Nanobody design against a 4Fe-4S ferredoxin-type domain

This site on the 4Fe-4S ferredoxin-type domain-containing protein mixes acidic side chains and exposed loop backbone with a few hydrophobic residues. A binder has to replace the water around those polar groups with well-placed partners while finding enough nonpolar surface to pack against. All structures and binding effects here are computed rather than measured.

Target sequence: MIINYGYTDGSGEYYIVIDTDKCDGCGECVPACPQNVLELAEDDYGDIVVKVRDEVKSKVSYVCLGFNPGCSKNEANCRSVCKHDVISHTW

Starting nanobody: EVQLVESGGGLVQPGGSLTLSCAASGSLSSMYFVAWYRQAPGKKRELVAGINIYGHTLYMDSVKGRFTISRDNAKNSVYLQMNSLRAEDTAVYYCAAGRESRRRGSPDYWGQGTLVTVSS

Here is the predicted structure of the unmutated complex.
């Protein structure tokens, strides 16, 4: 299932997009995020998958550095450590 | 083929503890997940706790902080430590294992179950 975490406001569109159908529950992306945006949780099927932390989902643009303006500059990041392309960003 | 045998069930008072064990005849280390389910009379079987092939765990909300799932690959066993037991924990507990994620289907292997009764 594709889950969009975030919002659109007057300054832009800010979503972290997670495709849980691709997630195998390895958890490598969690420590790869310098801002601790991610956590592991149970999905609707009872599988362990990655999600955006509840306390972050209403403020993703303030906590997440974004991919293009931020984490793409790091060799290891939440997207590069994922073998299944689970995570994407609108920014 | 993997055979799963549960043990450790019994009668316990509220607030007590039990450890359930699940011994396997085949390798559990290659299973995508191993989990404990329970079924109370007249209710659907529900997932209680699970551990995936990477060692990450999950728990149903009502047991978080009270139950702990663990895997010992050397002993080819999975355990459920149950603390602070309540009457609503009364059920037959089943060990189950799957080669693939639960979104792809039901667990491939099931034990016969062990009865846990929480009563004063």
């Amino acid at each position: 299932m594709i889950i969009n975490y975030g919002y659109t406001d007057g300054s832009g569109e800010y979503y972290i997009v997670i495709d849980t159908d691709k997630c195998d529950g390895c958890g490598e992306c969690v420590p790869a995020c310098p801002q601790n945006v991610l956590e592991l949780a149970e999905d609707d099927y009872g599988d362990i998958v990655v999600k955006v932390r509840d306390e972050v989902k209403s403020k993703v643009s303030y906590v997440c550095l974004g991919f293009n303006p931020g984490c793409s500059k790091n060799e290891a990041n939440c997207r590069s450590v994922c073998k299944h392309d689970v995570i994407s960003h609108t920014w | 083929e993997v055979q799963l045998v549960e043990s450790g069930g019994g009668l316990v008072q509220p607030g007590g503890s039990l450890t359930l064990s699940c011994a396997a005849s085949g390798s559990l280390s290659s299973m995508y997940f191993v989990a404990w389910y329970r079924q109370a009379p007249g209710k659907k079987r529900e997932l209680v706790a699970g551990i995936n092939i990477y060692g990450h765990t999950l728990y149903m909300d009502s047991v978080k902080g009270r139950f702990t799932i663990s895997r010992d690959n050397a002993k080819n066993s999975v355990y459920l430590q149950m603390n602070s037991l309540r009457a609503e924990d009364t059920a037959v507990y089943y060990c189950a294992a799957g080669r693939e994620s639960r979104r792809r289907g039901s667990p491939d292997y099931w034990g016969q179950g062990t009865l846990v009764t929480v009563s004063s």

Numbering runs sequentially along each chain and follows no antibody scheme. Each step mutates the template, meaning the best design so far, and is compared with it.

Step 1. R102L changes a CDR3 arginine that forms a salt bridge with target Asp47 and hydrogen-bonds to the backbone of target Gly46, while its own backbone also bonds to Asp47. In the models, the mutation appears to compromise binding severely. No reliable bound arrangement emerges. Leucine cannot make either side-chain interaction, which may matter with the loop as it sits in this template.

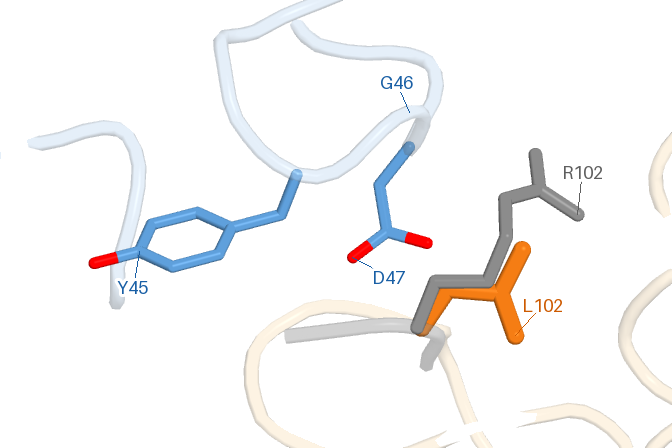
R102L beside target Tyr45, Gly46 and Asp47, with the old side chain gray, the new one orange and target residues blue. Here and below, any dashes link polar atoms that lie close in one sampled model; the text follows the consensus of the predictions, so the two can differ.

Step 2. T57I and S101D alter a CDR2 threonine that grazes target Ile48 and a CDR3 serine that grazes target Asp47. As a result, predicted affinity falls sharply. The variant has no dependable placement. A new carboxylate near Asp47 could be repelled, but this step does not separate the two mutations.

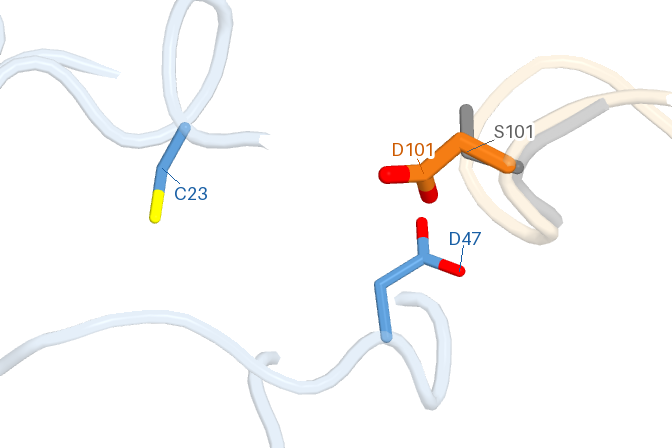
S101D near target Cys23 and Asp47, with the variant laid onto the template's pose.

Step 3. Y32F and Y54K replace two tyrosines. Tyr32 in CDR1 rests on target Asp24 and hydrogen-bonds to its backbone, while Tyr54 in CDR2 bonds to Asp24 and covers target Asp24, Gly25 and Cys26. The pair is predicted to be highly detrimental to binding. The complex is too uncertain to show new contacts, though a flexible lysine may be a poor substitute for a ring lying across this loop.

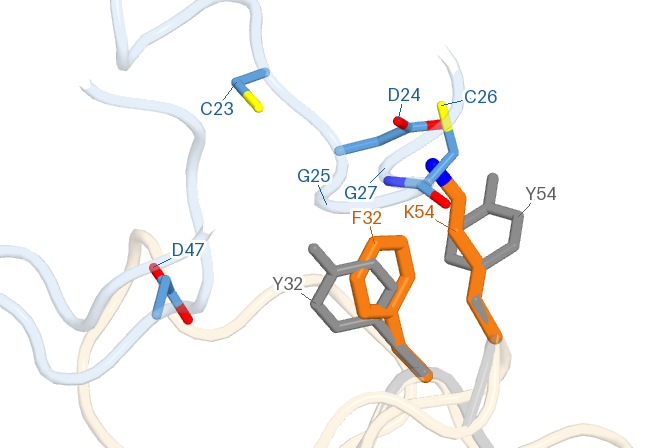
Y32F and Y54K superimposed on the template's pose, near the target's Cys23 to Gly27 loop and Asp47.

Step 4. N52H changes a CDR2 asparagine that hydrogen-bonds to the backbone of target Gly25 and leans on target Ile48. Modeling suggests that the binder loses much of its affinity. No convincing complex forms, perhaps because the larger ring does not fit so close to the target's backbone.

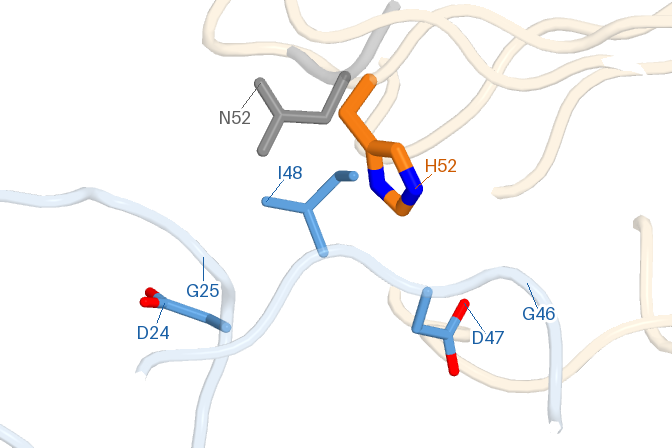
N52H with target Asp24, Gly25 and Ile48.

Step 5. S101P replaces the CDR3 serine at the edge of target Asp47. When it is introduced, predicted binding improves, and this variant becomes the template. Pro101 also only brushes Asp47. Binder Arg103 trades its salt bridge with target Asp21 for a hydrogen bond to that residue's backbone, and binder Asn52 loses its packing against target Ile48. Proline restricts the backbone, so the benefit may come from the shape of CDR3.

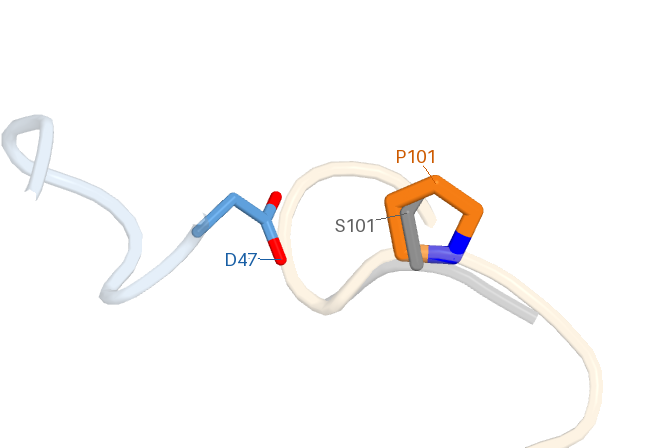
S101P next to target Asp47.

Step 6. T57I, now alone, changes the CDR2 threonine that lightly touches target Ile48. In the models, it appears to compromise binding. Ile57 makes no lasting contact. Binder Asn52 loses its bond to target Gly25, and binder His56 shifts its bond from the backbone of target Cys26 to that of Gly25. Binder Leu58 and Arg103 gain contacts with target Gly46 and Thr20, respectively, but these apparently do not offset the disturbed CDR2 bonds.

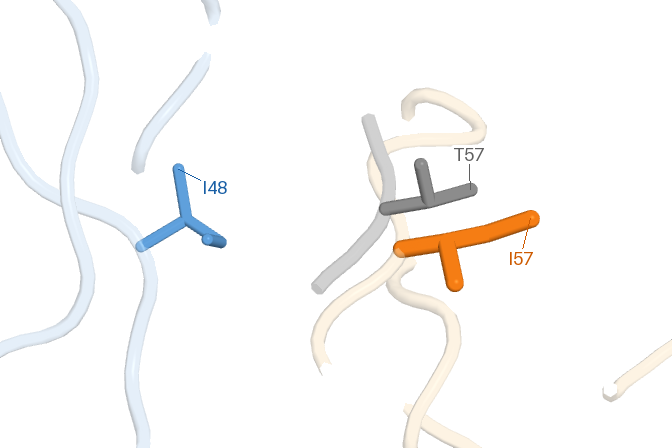
T57I next to target Ile48.

Step 7. R103Y replaces a CDR3 arginine that hydrogen-bonds to the backbones of target Asp21 and Cys23, lies against target Asp21 and Tyr45, and holds target Asp47 through a salt bridge and a backbone hydrogen bond. As a result, computed affinity drops steeply. No binding mode is clear. Tyrosine lacks the charge and multiple hydrogen-bond donors that probably suit arginine to this spot.

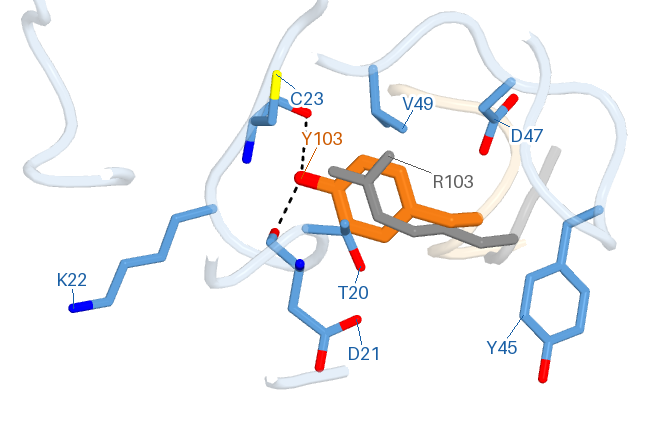
R103Y among target Asp21, Cys23, Tyr45 and Asp47.

Step 8. Y54N and R104Q change the CDR2 tyrosine covering target Asp24 through Cys26 and a CDR3 arginine that just reaches target Asp21. Together they are expected to be very detrimental to binding. The binder's position becomes uncertain. The lost ring, the lost charge or both could be responsible.

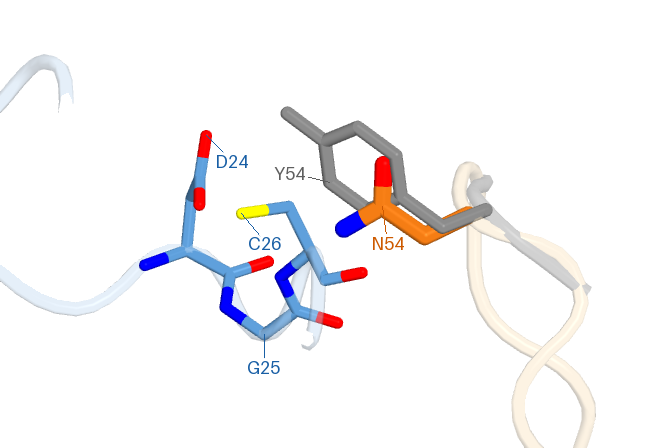
Y54N overlaid on the template's pose, with target Asp24, Gly25 and Cys26.

Step 9. R104A trims that same CDR3 arginine, whose only contact is a marginal one with target Asp21. Modeling suggests a large loss of affinity. No trustworthy complex results. So slight a contact does not explain this, but longer-range attraction to the acidic surface might.

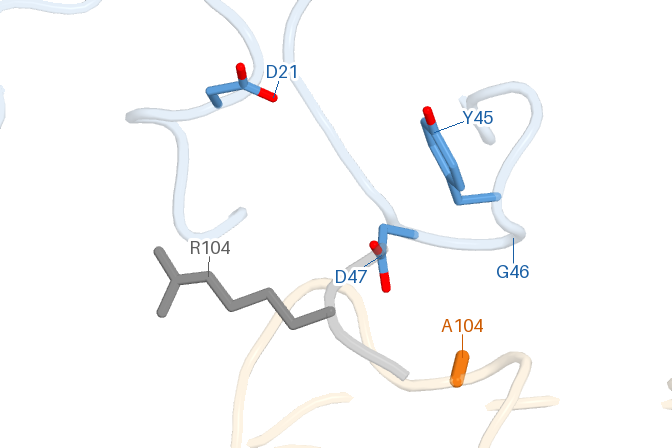
R104A laid onto the template's pose, near target Asp21, Tyr45 and Asp47.

Step 10. N52D puts an acid in place of the CDR2 amide bonded to the backbone of target Gly25. When it enters the template, predicted binding is greatly weakened. The variant cannot be placed with confidence. Aspartate is similar in size but lacks the amide's donor and brings negative charge near target Asp24. Together with N52H, this suggests that both size and bonding pattern matter.

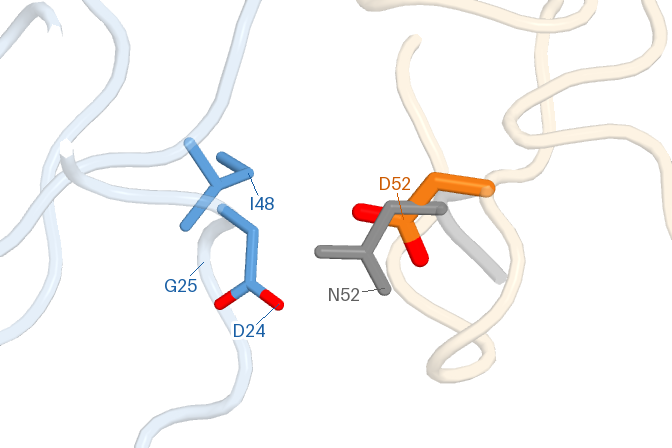
N52D with target Asp24, Gly25 and Ile48.

Step 11. Y32G and R103T remove the CDR1 ring resting on target Asp24 and the CDR3 arginine linking target Asp21, Cys23, Tyr45 and Asp47. In the calculations, the pair appears to compromise binding badly. No credible interface remains to inspect. Step 7 suggests that losing the arginine could be enough, so the glycine's share is unknown.

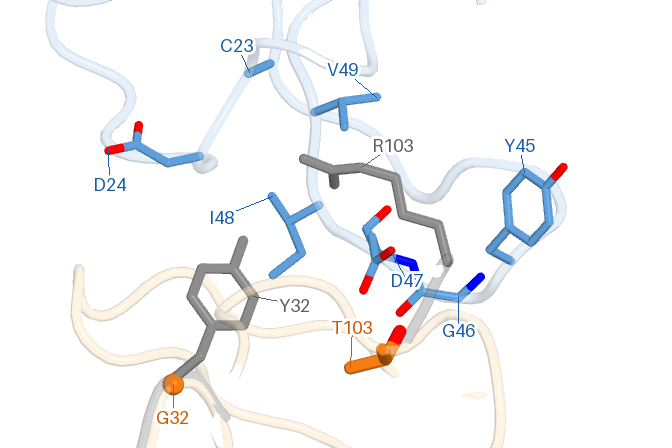
Y32G and R103T superimposed on the template's pose, with target Cys23, Asp24, Tyr45 and Asp47.

Step 12. R102L is tried in the template carrying Pro101, where binder Arg102 makes only a backbone hydrogen bond to target Asp47. As a result, predicted affinity increases, and the mutation is carried forward. Leu102 keeps that bond and nestles against target Tyr45 and Gly46, while binder Asn52 regains its packing against target Ile48. Only Pro101 distinguishes this variant from that of step 1. The proline probably positions the loop so that nonpolar packing is worth more here than charge.

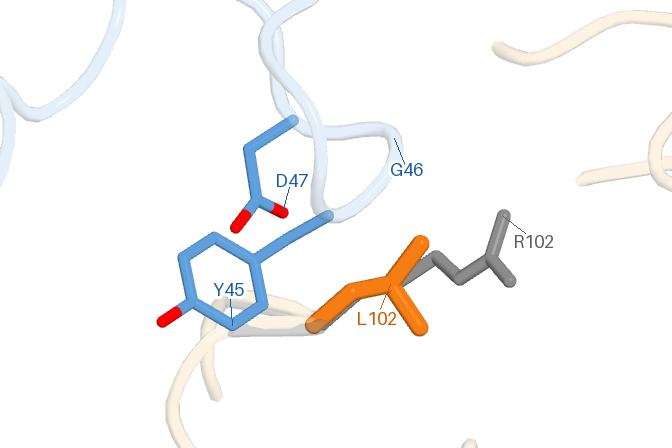
R102L with target Tyr45, Gly46 and Asp47.

Step 13. L102Y enlarges the CDR3 leucine lying against target Tyr45 and Gly46. It is predicted to be strongly detrimental to binding. Tyr102 keeps the backbone bond but rests on target Gly46 and Asp47, leaving Tyr45. Binder Asn52 loses both its contacts, and binder His56 switches its bond from target Cys26 to Gly25, as in step 6. The bulkier ring may shift the whole interface, at a cost that new contacts from binder Leu58 and Arg104 do not repay.

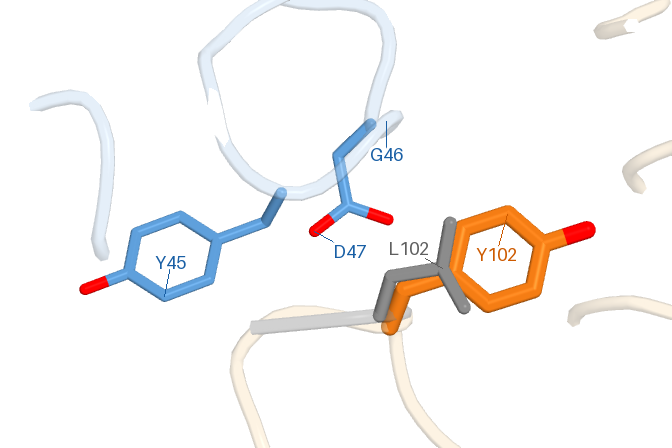
L102Y with target Tyr45, Gly46 and Asp47.

Step 14. Y32F alone removes the hydroxyl from the CDR1 tyrosine that touches target Asp24 and bonds to its backbone. Modeling suggests that the binder retains about the same affinity, and the template stays as it is. Phe32 keeps the packing without the bond, and binder framework residue Leu47 now meets target Gly46. The hydroxyl seems dispensable, which points to Y54K as the likelier cause in step 3, although the template differs.

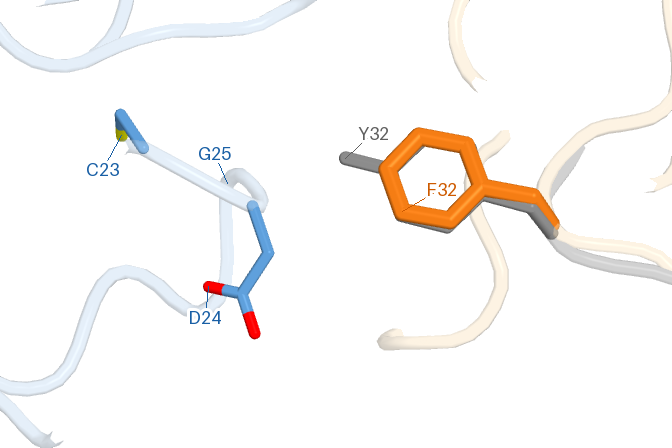
Y32F beside target Cys23, Asp24 and Gly25.

Step 15. Y32F and L58S combine that change over target Asp24 with replacement of a CDR2 leucine lying against target Glu42 and Ile48. When both are introduced, modeled binding improves, and both join the template. Ser58 still touches both target residues and adds a hydrogen bond to Glu42. Binder Phe32 and Leu47 behave as in step 14, while binder His56 loses its packing against target Cys26. Since Y32F alone is neutral, the gain probably comes from L58S giving the carboxylate a polar partner.

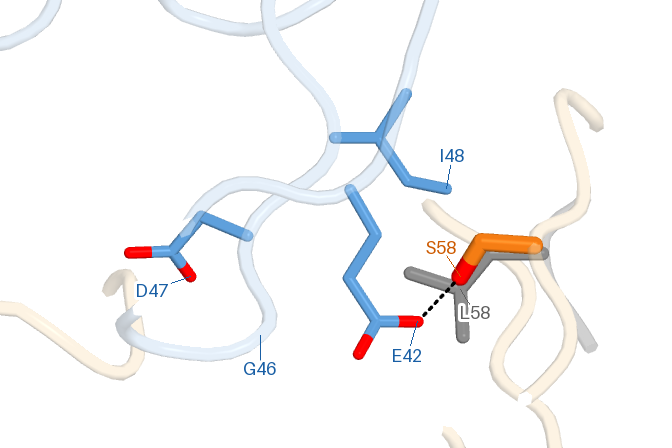
L58S among target Glu42, Gly46, Asp47 and Ile48.

Step 16. R104N puts a short amide in place of the CDR3 arginine skimming target Asp21. As a result, expected affinity decreases greatly. No well-defined complex appears, suggesting that polarity alone cannot replace arginine's charge or reach.

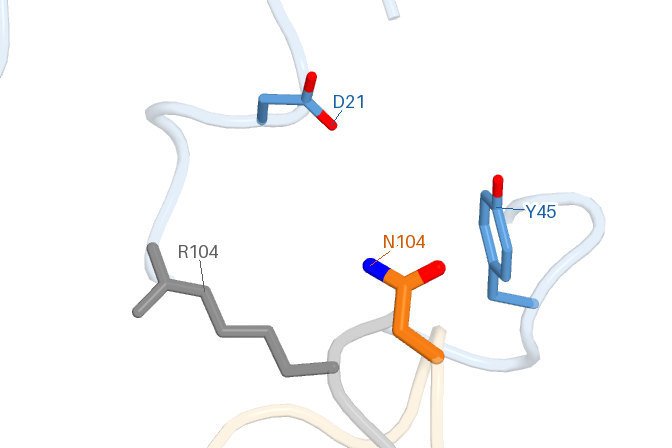
R104N overlaid on the template's pose, near target Asp21 and Tyr45.

Step 17. R104I swaps the same arginine, on the fringe of target Asp21, for a branched hydrophobic residue. It is predicted to be highly detrimental to binding. The bound geometry is again unresolved. Alanine, asparagine and isoleucine all remove the positive charge, which fits an electrostatic role, though an effect on loop shape is also possible.

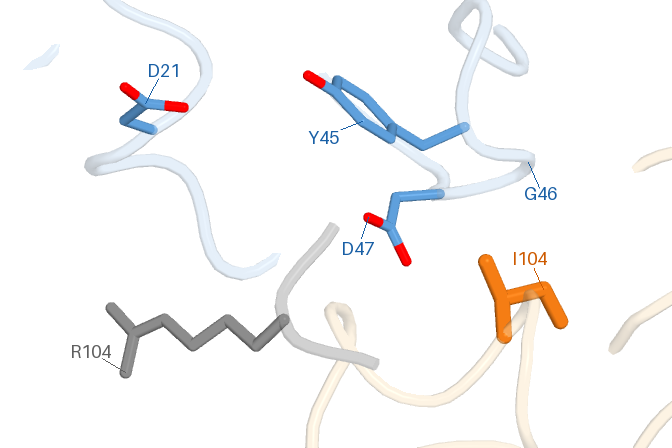
R104I laid onto the template's pose, near target Asp21, Tyr45 and Asp47.

The best design in the series is the template from step 15, carrying Y32F, L58S, S101P and R102L. It is predicted to bind far better than the start, with moderate confidence in its modeled interface.

Final sequence: EVQLVESGGGLVQPGGSLTLSCAASGSLSSMFFVAWYRQAPGKKRELVAGINIYGHTSYMDSVKGRFTISRDNAKNSVYLQMNSLRAEDTAVYYCAAGREPLRRGSPDYWGQGTLVTVSS

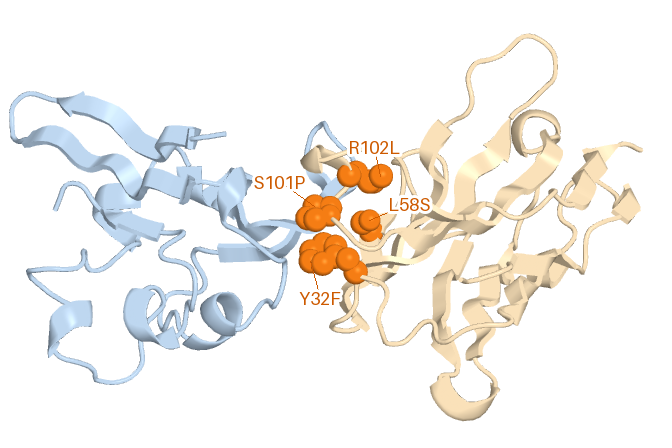
The whole final complex, with the target pale blue, the binder pale orange and side chains that differ from the start as orange spheres.

The predictions favor a binder whose CDR3 anchors Arg103 between target Asp47 and the backbones of target Asp21 and Cys23. They also favor keeping binder Arg104, despite its scant direct contact. At binder position 102 they prefer leucine against target Tyr45 and Gly46, provided proline occupies position 101.

Along the target's Asp24 to Cys26 loop, the favored binder has an aromatic ring at position 32, with or without a hydroxyl, and a small neutral amide at 52. It also keeps Tyr54 and His56, although the former is only mutated in pairs and the latter is untested. A small hydrogen-bond donor at binder position 58 appears to suit target Glu42.

The models argue against replacing binder Arg103 or Arg104, putting histidine or an acid at 52, and introducing isoleucine at 57 or tyrosine at 102. Those last two mutations both disturb the CDR2 hydrogen bonds to the backbones of target Gly25 and Cys26, which every predicted improvement preserves.